# Minibinder variants against a bacterial ABM domain-containing protein

The target was a bacterial ABM domain-containing protein.

Target sequence: MNQPAREQITLVEVLELTAPFEVFTAIIEAAARRLETEGVSTLLGVRFYGRPGDTEVGAVITFANASQVMDHIRMISGWPEFKALLGAAKPIDVRVYGKLGEDAHAWLRTMNVVSKVFENPVAGFVR

Starting minibinder: SREEEEADMESLRRAFEEFLRFIRDLVRSGILTPEEGVEAIEFFLRVLRGLWERFRREQRRRAQ

The predicted pose of the binder on its target:
Amino acid sequence: MNQPAREQITLVEVLELTAPFEVFTAIIEAAARRLETEGVSTLLGVRFYGRPGDTEVGAVITFANASQVMDHIRMISGWPEFKALLGAAKPIDVRVYGKLGEDAHAWLRTMNVVSKVFENPVAGFVR
Amino acid sequence: SREEEEADMESLRRAFEEFLRFIRDLVRSGILTPEEGVEAIEFFLRVLRGLWERFRREQRRRAQ
């Protein structure tokens, strides 16, 4: 198993919408544009999934390593895009893949939404 | 139609009201400064304006 596959952190989330679907999607489109135009390097990627009319949406967030998780949270915490996202959706289930640092665990624990943690990688690769 | 337009506006109005309560709670609790709260509200209003313009364009397209 190569080093990137060993170190990557993935969060798989279910979010309950607290705003209309179109409002939510407009917010995450703006957030994604800001991430790209500012050259943000604290994550490998983020993808959101849903359909018009859904009240729950999915998110998949990938980080290169455990330190990127808190670096990313600290960087975006002041962003109006992130605040808007928190006002339009709330996580209701989070599954963690990979070994988080203690500070990231503590941060996630404040939301009390973590349903599963799979911290020990056993096999895989990342290109 | 006028009924669809009124429903869209009401939906956006409700979303804004909920967002304002969310931001006010964060400012009141000290998590956000008042300036951070205003910045978030201004961003949210830009989102709503863009959506309203999109709804109006879609209604004109269907009417043709």

All structures and binding outcomes here were predicted by computer, not measured.

## 1. E36W

E36W, in the binder's second helix, scored below the starting design, which remained the reference. The glutamate had only grazed target K83, and the tryptophan candidate could not be placed reliably on the target. An acid may have suited the neighborhood of that lysine better than a bulky, neutral ring.

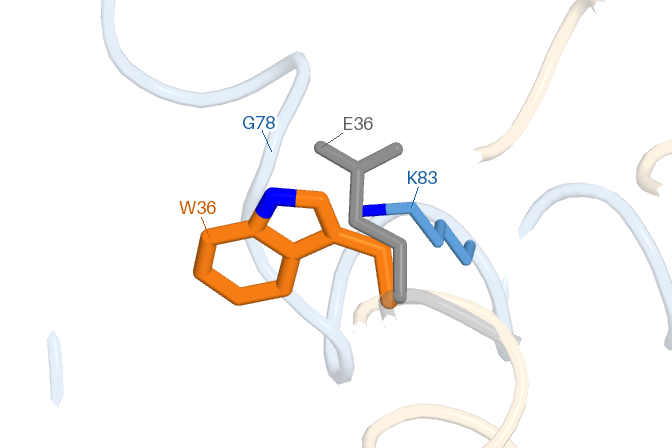
Binder E36W, overlaid on the earlier design's pose near target G78 and K83, with the old side chain in gray, the new one in orange and target residues in blue. Throughout, dashed lines are the polar contacts of just the one model drawn; the text counts only contacts that most of the models share.

## 2. F44V

Predicted affinity decreased with F44V in helix 2. The phenylalanine had rested against V23 and I27, a hydrophobic patch on a target helix. Valine is also nonpolar but was probably too short to cover that patch, although no dependable pose was available to confirm this.

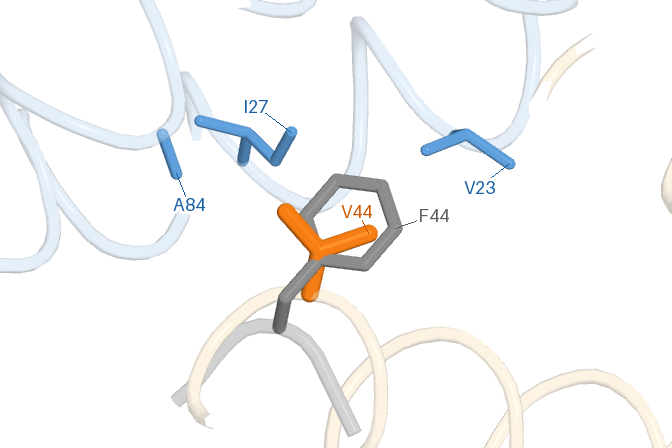
Binder F44V with target V23, I27 and A84.

## 3. F22N

The helix 1 mutation F22N ranked better and became the reference. Phenylalanine had lain against target L86 and G87. Asparagine stayed against G87 and formed hydrogen bonds to its backbone and to T18 in a target loop, suggesting that a small amide satisfied polar groups the ring could not.

Elsewhere, binder L26 now met target L86, and binder E36 settled against target K83 in a salt bridge. Binder E39 lost contact with target P80, as did binder L51 with target E22.

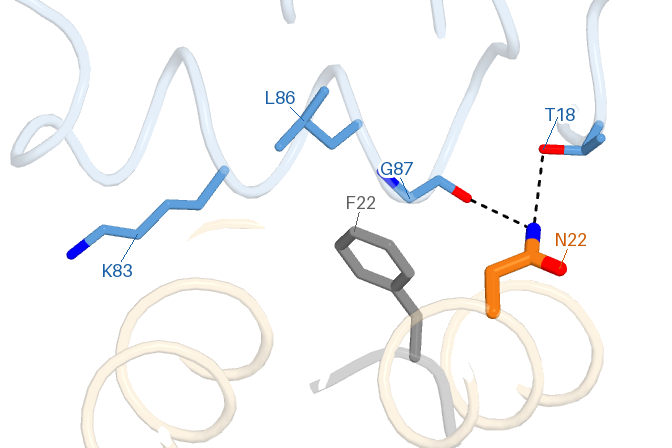
Binder F22N among target T18, K83, L86 and G87.

## 4. N22L

With N22L at the same position, the modelled interaction got much weaker, so N22 was kept. Leucine is close to asparagine in size, but its side chain cannot hydrogen-bond to target T18 or the G87 backbone. The candidate's pose was uncertain, yet the comparison suggested that asparagine's advantage lay in polarity rather than size alone.

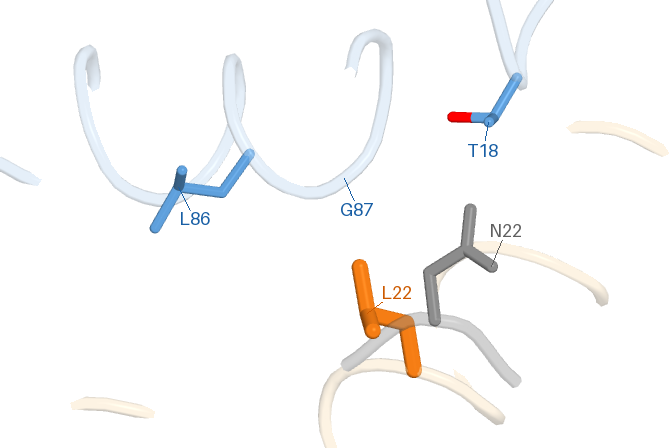
Binder N22L beside target T18, L86 and G87.

## 5. I23V

I23V in helix 1 left predicted affinity about the same and was not carried forward. Isoleucine had just brushed target K83 and G87, while valine made no lasting contact. Removing a carbon from so marginal a contact apparently cost little.

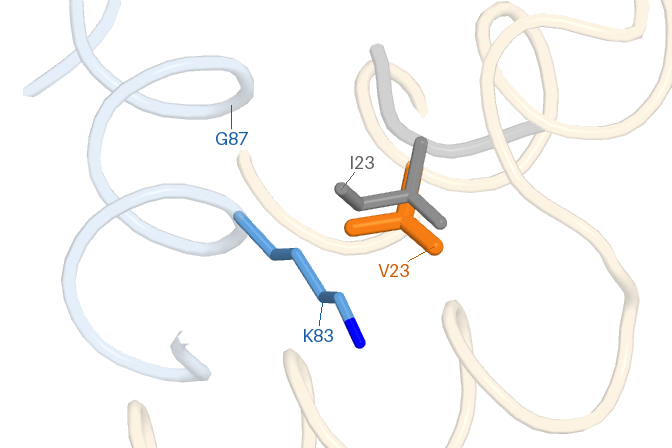
Binder I23V near target K83 and G87.

## 6. F43R

The candidate carrying F43R in helix 2 scored far below the reference. The phenylalanine had nestled among target I27, A30, P80, E81 and A84, bridging two helical stretches. Arginine yielded no trustworthy pose, plausibly because its charged tip was costly to bury in this largely nonpolar site, even with E81 nearby.

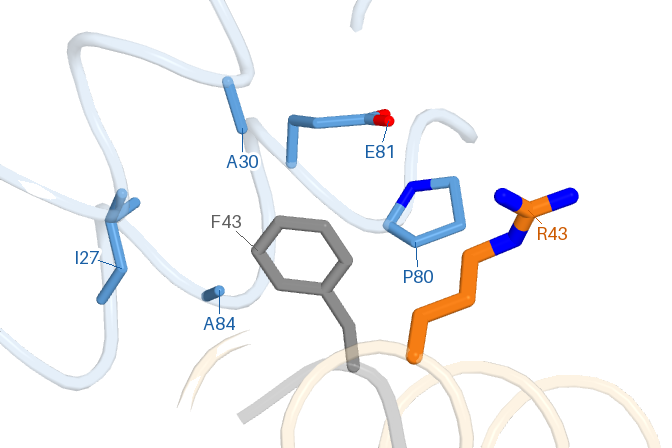
Binder F43R with target I27, A30, P80, E81 and A84.

## 7. E36R

Predicted affinity was much lower with E36R in helix 2. In the reference, the glutamate lay against target K83 and formed a salt bridge with it. Reversing the charge presumably turned attraction into repulsion, though the new arrangement was unresolved. Both replacements at this position were consistent with a preference for an acid.

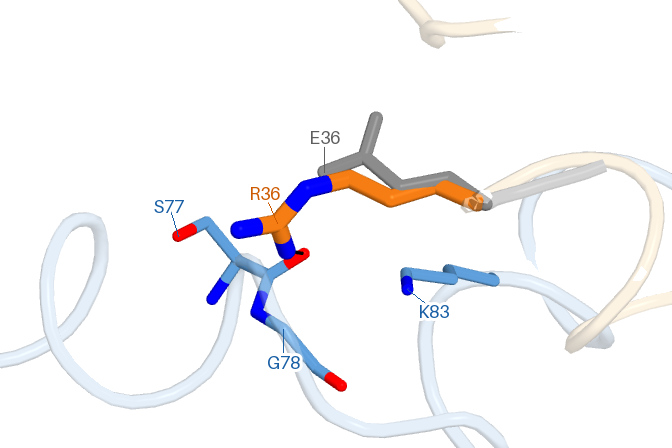
Binder E36R alongside target S77, G78 and K83.

## 8. L51R

L51R, farther along helix 2, ranked worse than the reference. Leucine had covered target V23 and A26, and the arginine candidate had no well-defined binding pose. Those nonpolar residues likely offered little compensation for drawing a charged group out of water.

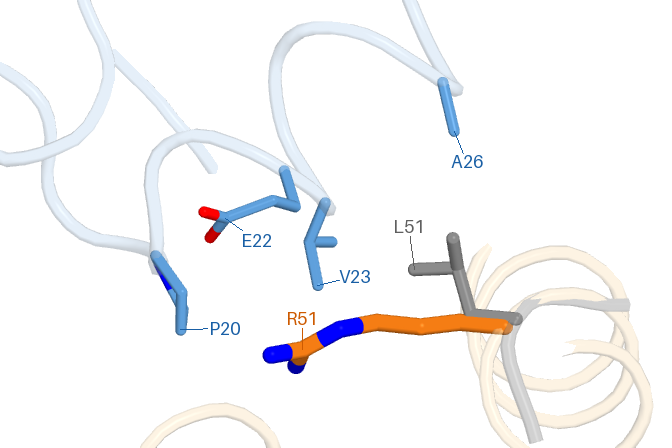
Binder L51R near target P20, E22, V23 and A26.

## 9. F19H

F19H in helix 1 sharply decreased predicted affinity. The phenyl ring had lain over target A84 and G87, small residues that let a flat group approach a helix closely. Histidine is smaller and more polar and may have covered this surface poorly, but its placement was too uncertain to tell.

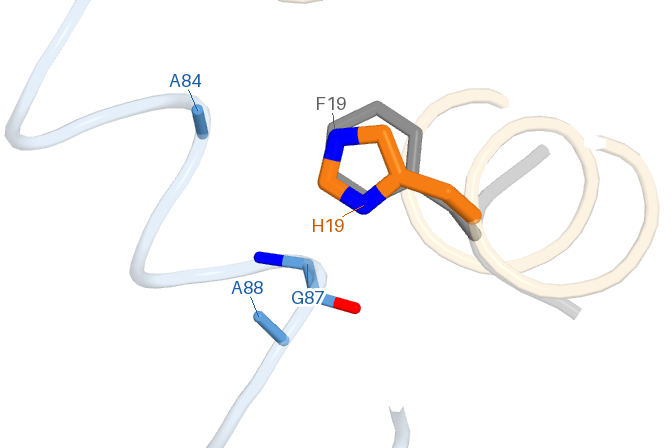
Binder F19H with target A84, G87 and A88.

## 10. D8Y

With D8Y, early in helix 1, predicted affinity was much higher, and the mutation joined F22N in the reference. Aspartate had made no persistent target contact, whereas tyrosine hydrogen-bonded to target E22. Binder L51 also regained its contact with that glutamate. The longer side chain probably helped by bringing a hydrogen-bond donor within reach, and removing a negative charge near an acidic residue may have contributed.

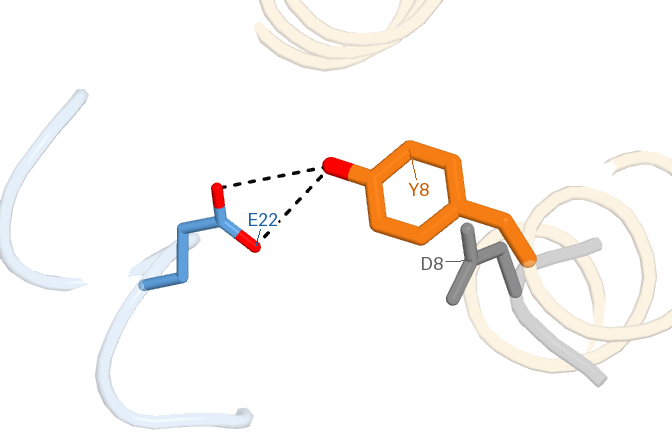
Binder D8Y and target E22.

## 11. M9R

The M9R candidate scored about level with the reference, which was retained. Neither methionine nor arginine engaged the target consistently from this helix 1 position, which likely explained why the added charge mattered so little.

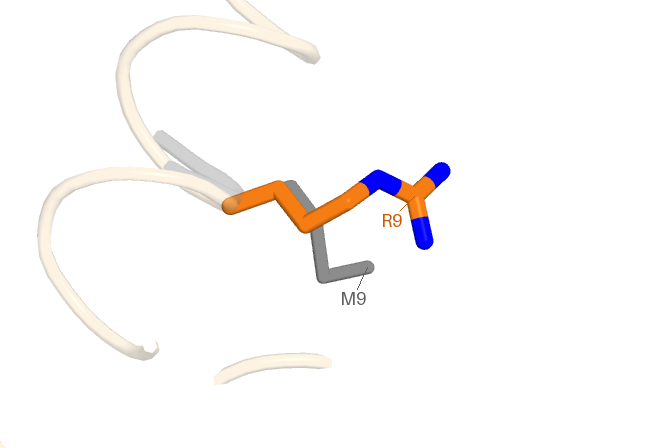
Binder M9R, with no target residue close enough to be drawn.

## 12. N22Y

N22Y in helix 1 ranked far worse. Tyrosine contacted target L86 and G87 and hydrogen-bonded to the K83 backbone, but asparagine's bonds to target T18 and G87 were gone. Binder L26 also lost target L86, and binder E36 and E39 both lost the salt bridges to target K83 that they had held in the reference.

One new hydrogen bond apparently could not offset these losses. Phenylalanine, leucine and tyrosine had each fallen below asparagine, pointing to a site suited to a side chain both compact and polar.

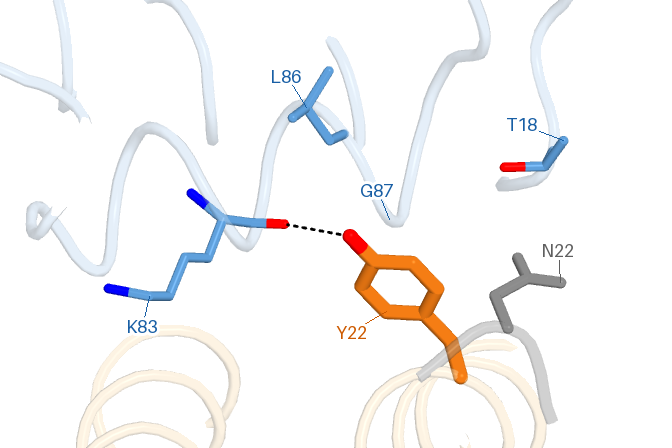
Binder N22Y among target T18, K83, L86 and G87.

## 13. E39Y

The modelled interaction got weaker with E39Y in helix 2. Glutamate had formed a salt bridge with target K83, while tyrosine only skimmed target P80. Trading a charge pair for a glancing contact was the likely cost.

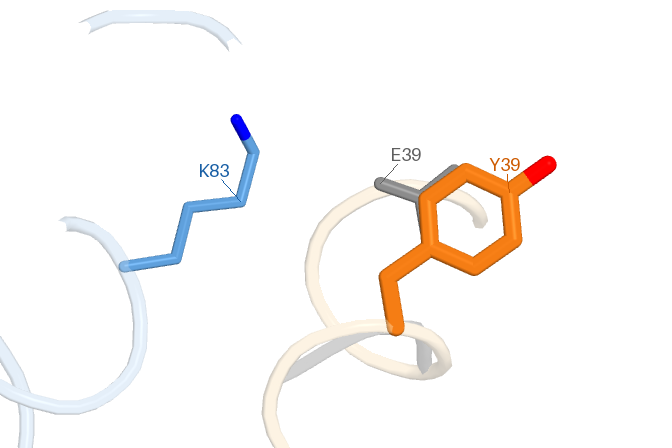
Binder E39Y next to target K83.

## 14. F19Y

F19Y in helix 1 scored far below the reference. Tyrosine preserved the ring's contacts with target A84 and G87 and added a hydrogen bond to the A84 backbone, so the contacts did not explain the drop. Taken with F19H, the result suggested that this site disfavored polar rings, perhaps because their polar atoms had to shed water.

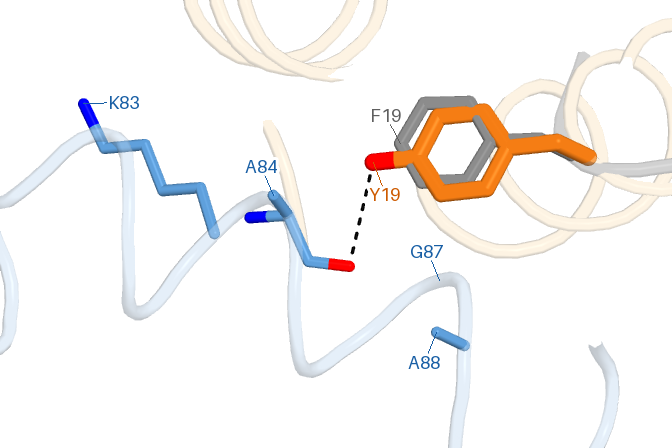
Binder F19Y with target K83, A84, G87 and A88.

## 15. E18T

Predicted affinity was essentially unchanged by E18T in helix 1, and the reference kept its glutamate. Both side chains made only faint contact with target T18, so neither charge nor length seemed important here.

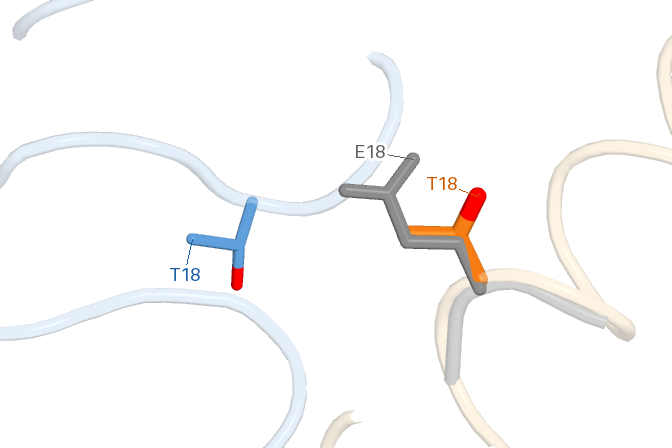
Binder E18T near target T18.

## 16. S11F

S11F in helix 1 increased predicted affinity and was carried forward. Serine had lacked any stable target contact, while phenylalanine reached target P20 and V23, probably extending the hydrophobic interface. Elsewhere, binder R54 gained a salt bridge with target E29 and binder F43 lost contact with target I27, so the ring's own contacts may not have accounted for the whole effect.

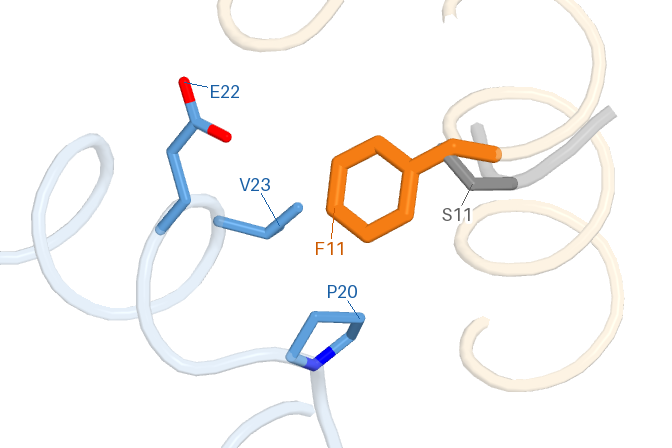
Binder S11F beside target P20, E22 and V23.

## Final design and predicted preferences

The best candidate combined D8Y, S11F and F22N. It ranked far better than the start, and its interface was predicted with confidence.

Final sequence: SREEEEAYMEFLRRAFEEFLRNIRDLVRSGILTPEEGVEAIEFFLRVLRGLWERFRREQRRRAQ

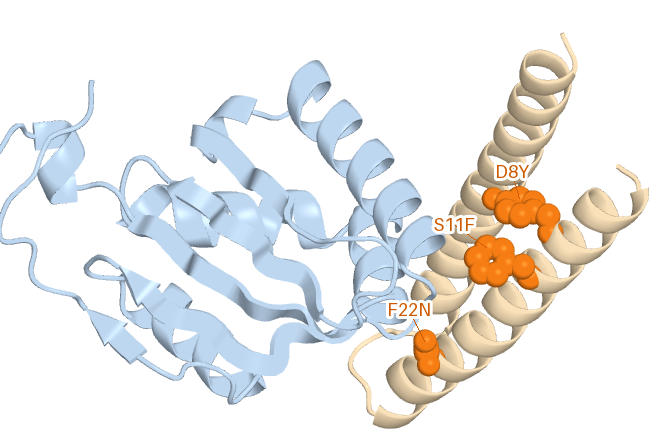
The whole final complex, with the target in pale blue, the binder in pale orange and the side chains changed by D8Y, S11F and F22N as orange spheres.

The predictions favored a hydrophobic center: binder F19 over target A84 and G87, binder F43 among target A30, P80, E81 and A84, and binder F11, F44 and L51 along the target surface from P20 to I27. Binder A15 and V47 also lined that surface but were not varied.

Around this center, they favored matched polar partners: a tyrosine at binder position 8 for target E22, a compact amide at 22 for target T18 and the G87 backbone, and acids at 36 and 39 for target K83. The mutations tried at binder positions 9, 18 and 23 made little difference. The changes to avoid in the binder, by these predictions, were polar rings at 19, nonpolar or bulky side chains at 22, loss of either acid at 36 or 39, arginine at 43 or 51, and a shorter side chain at 44.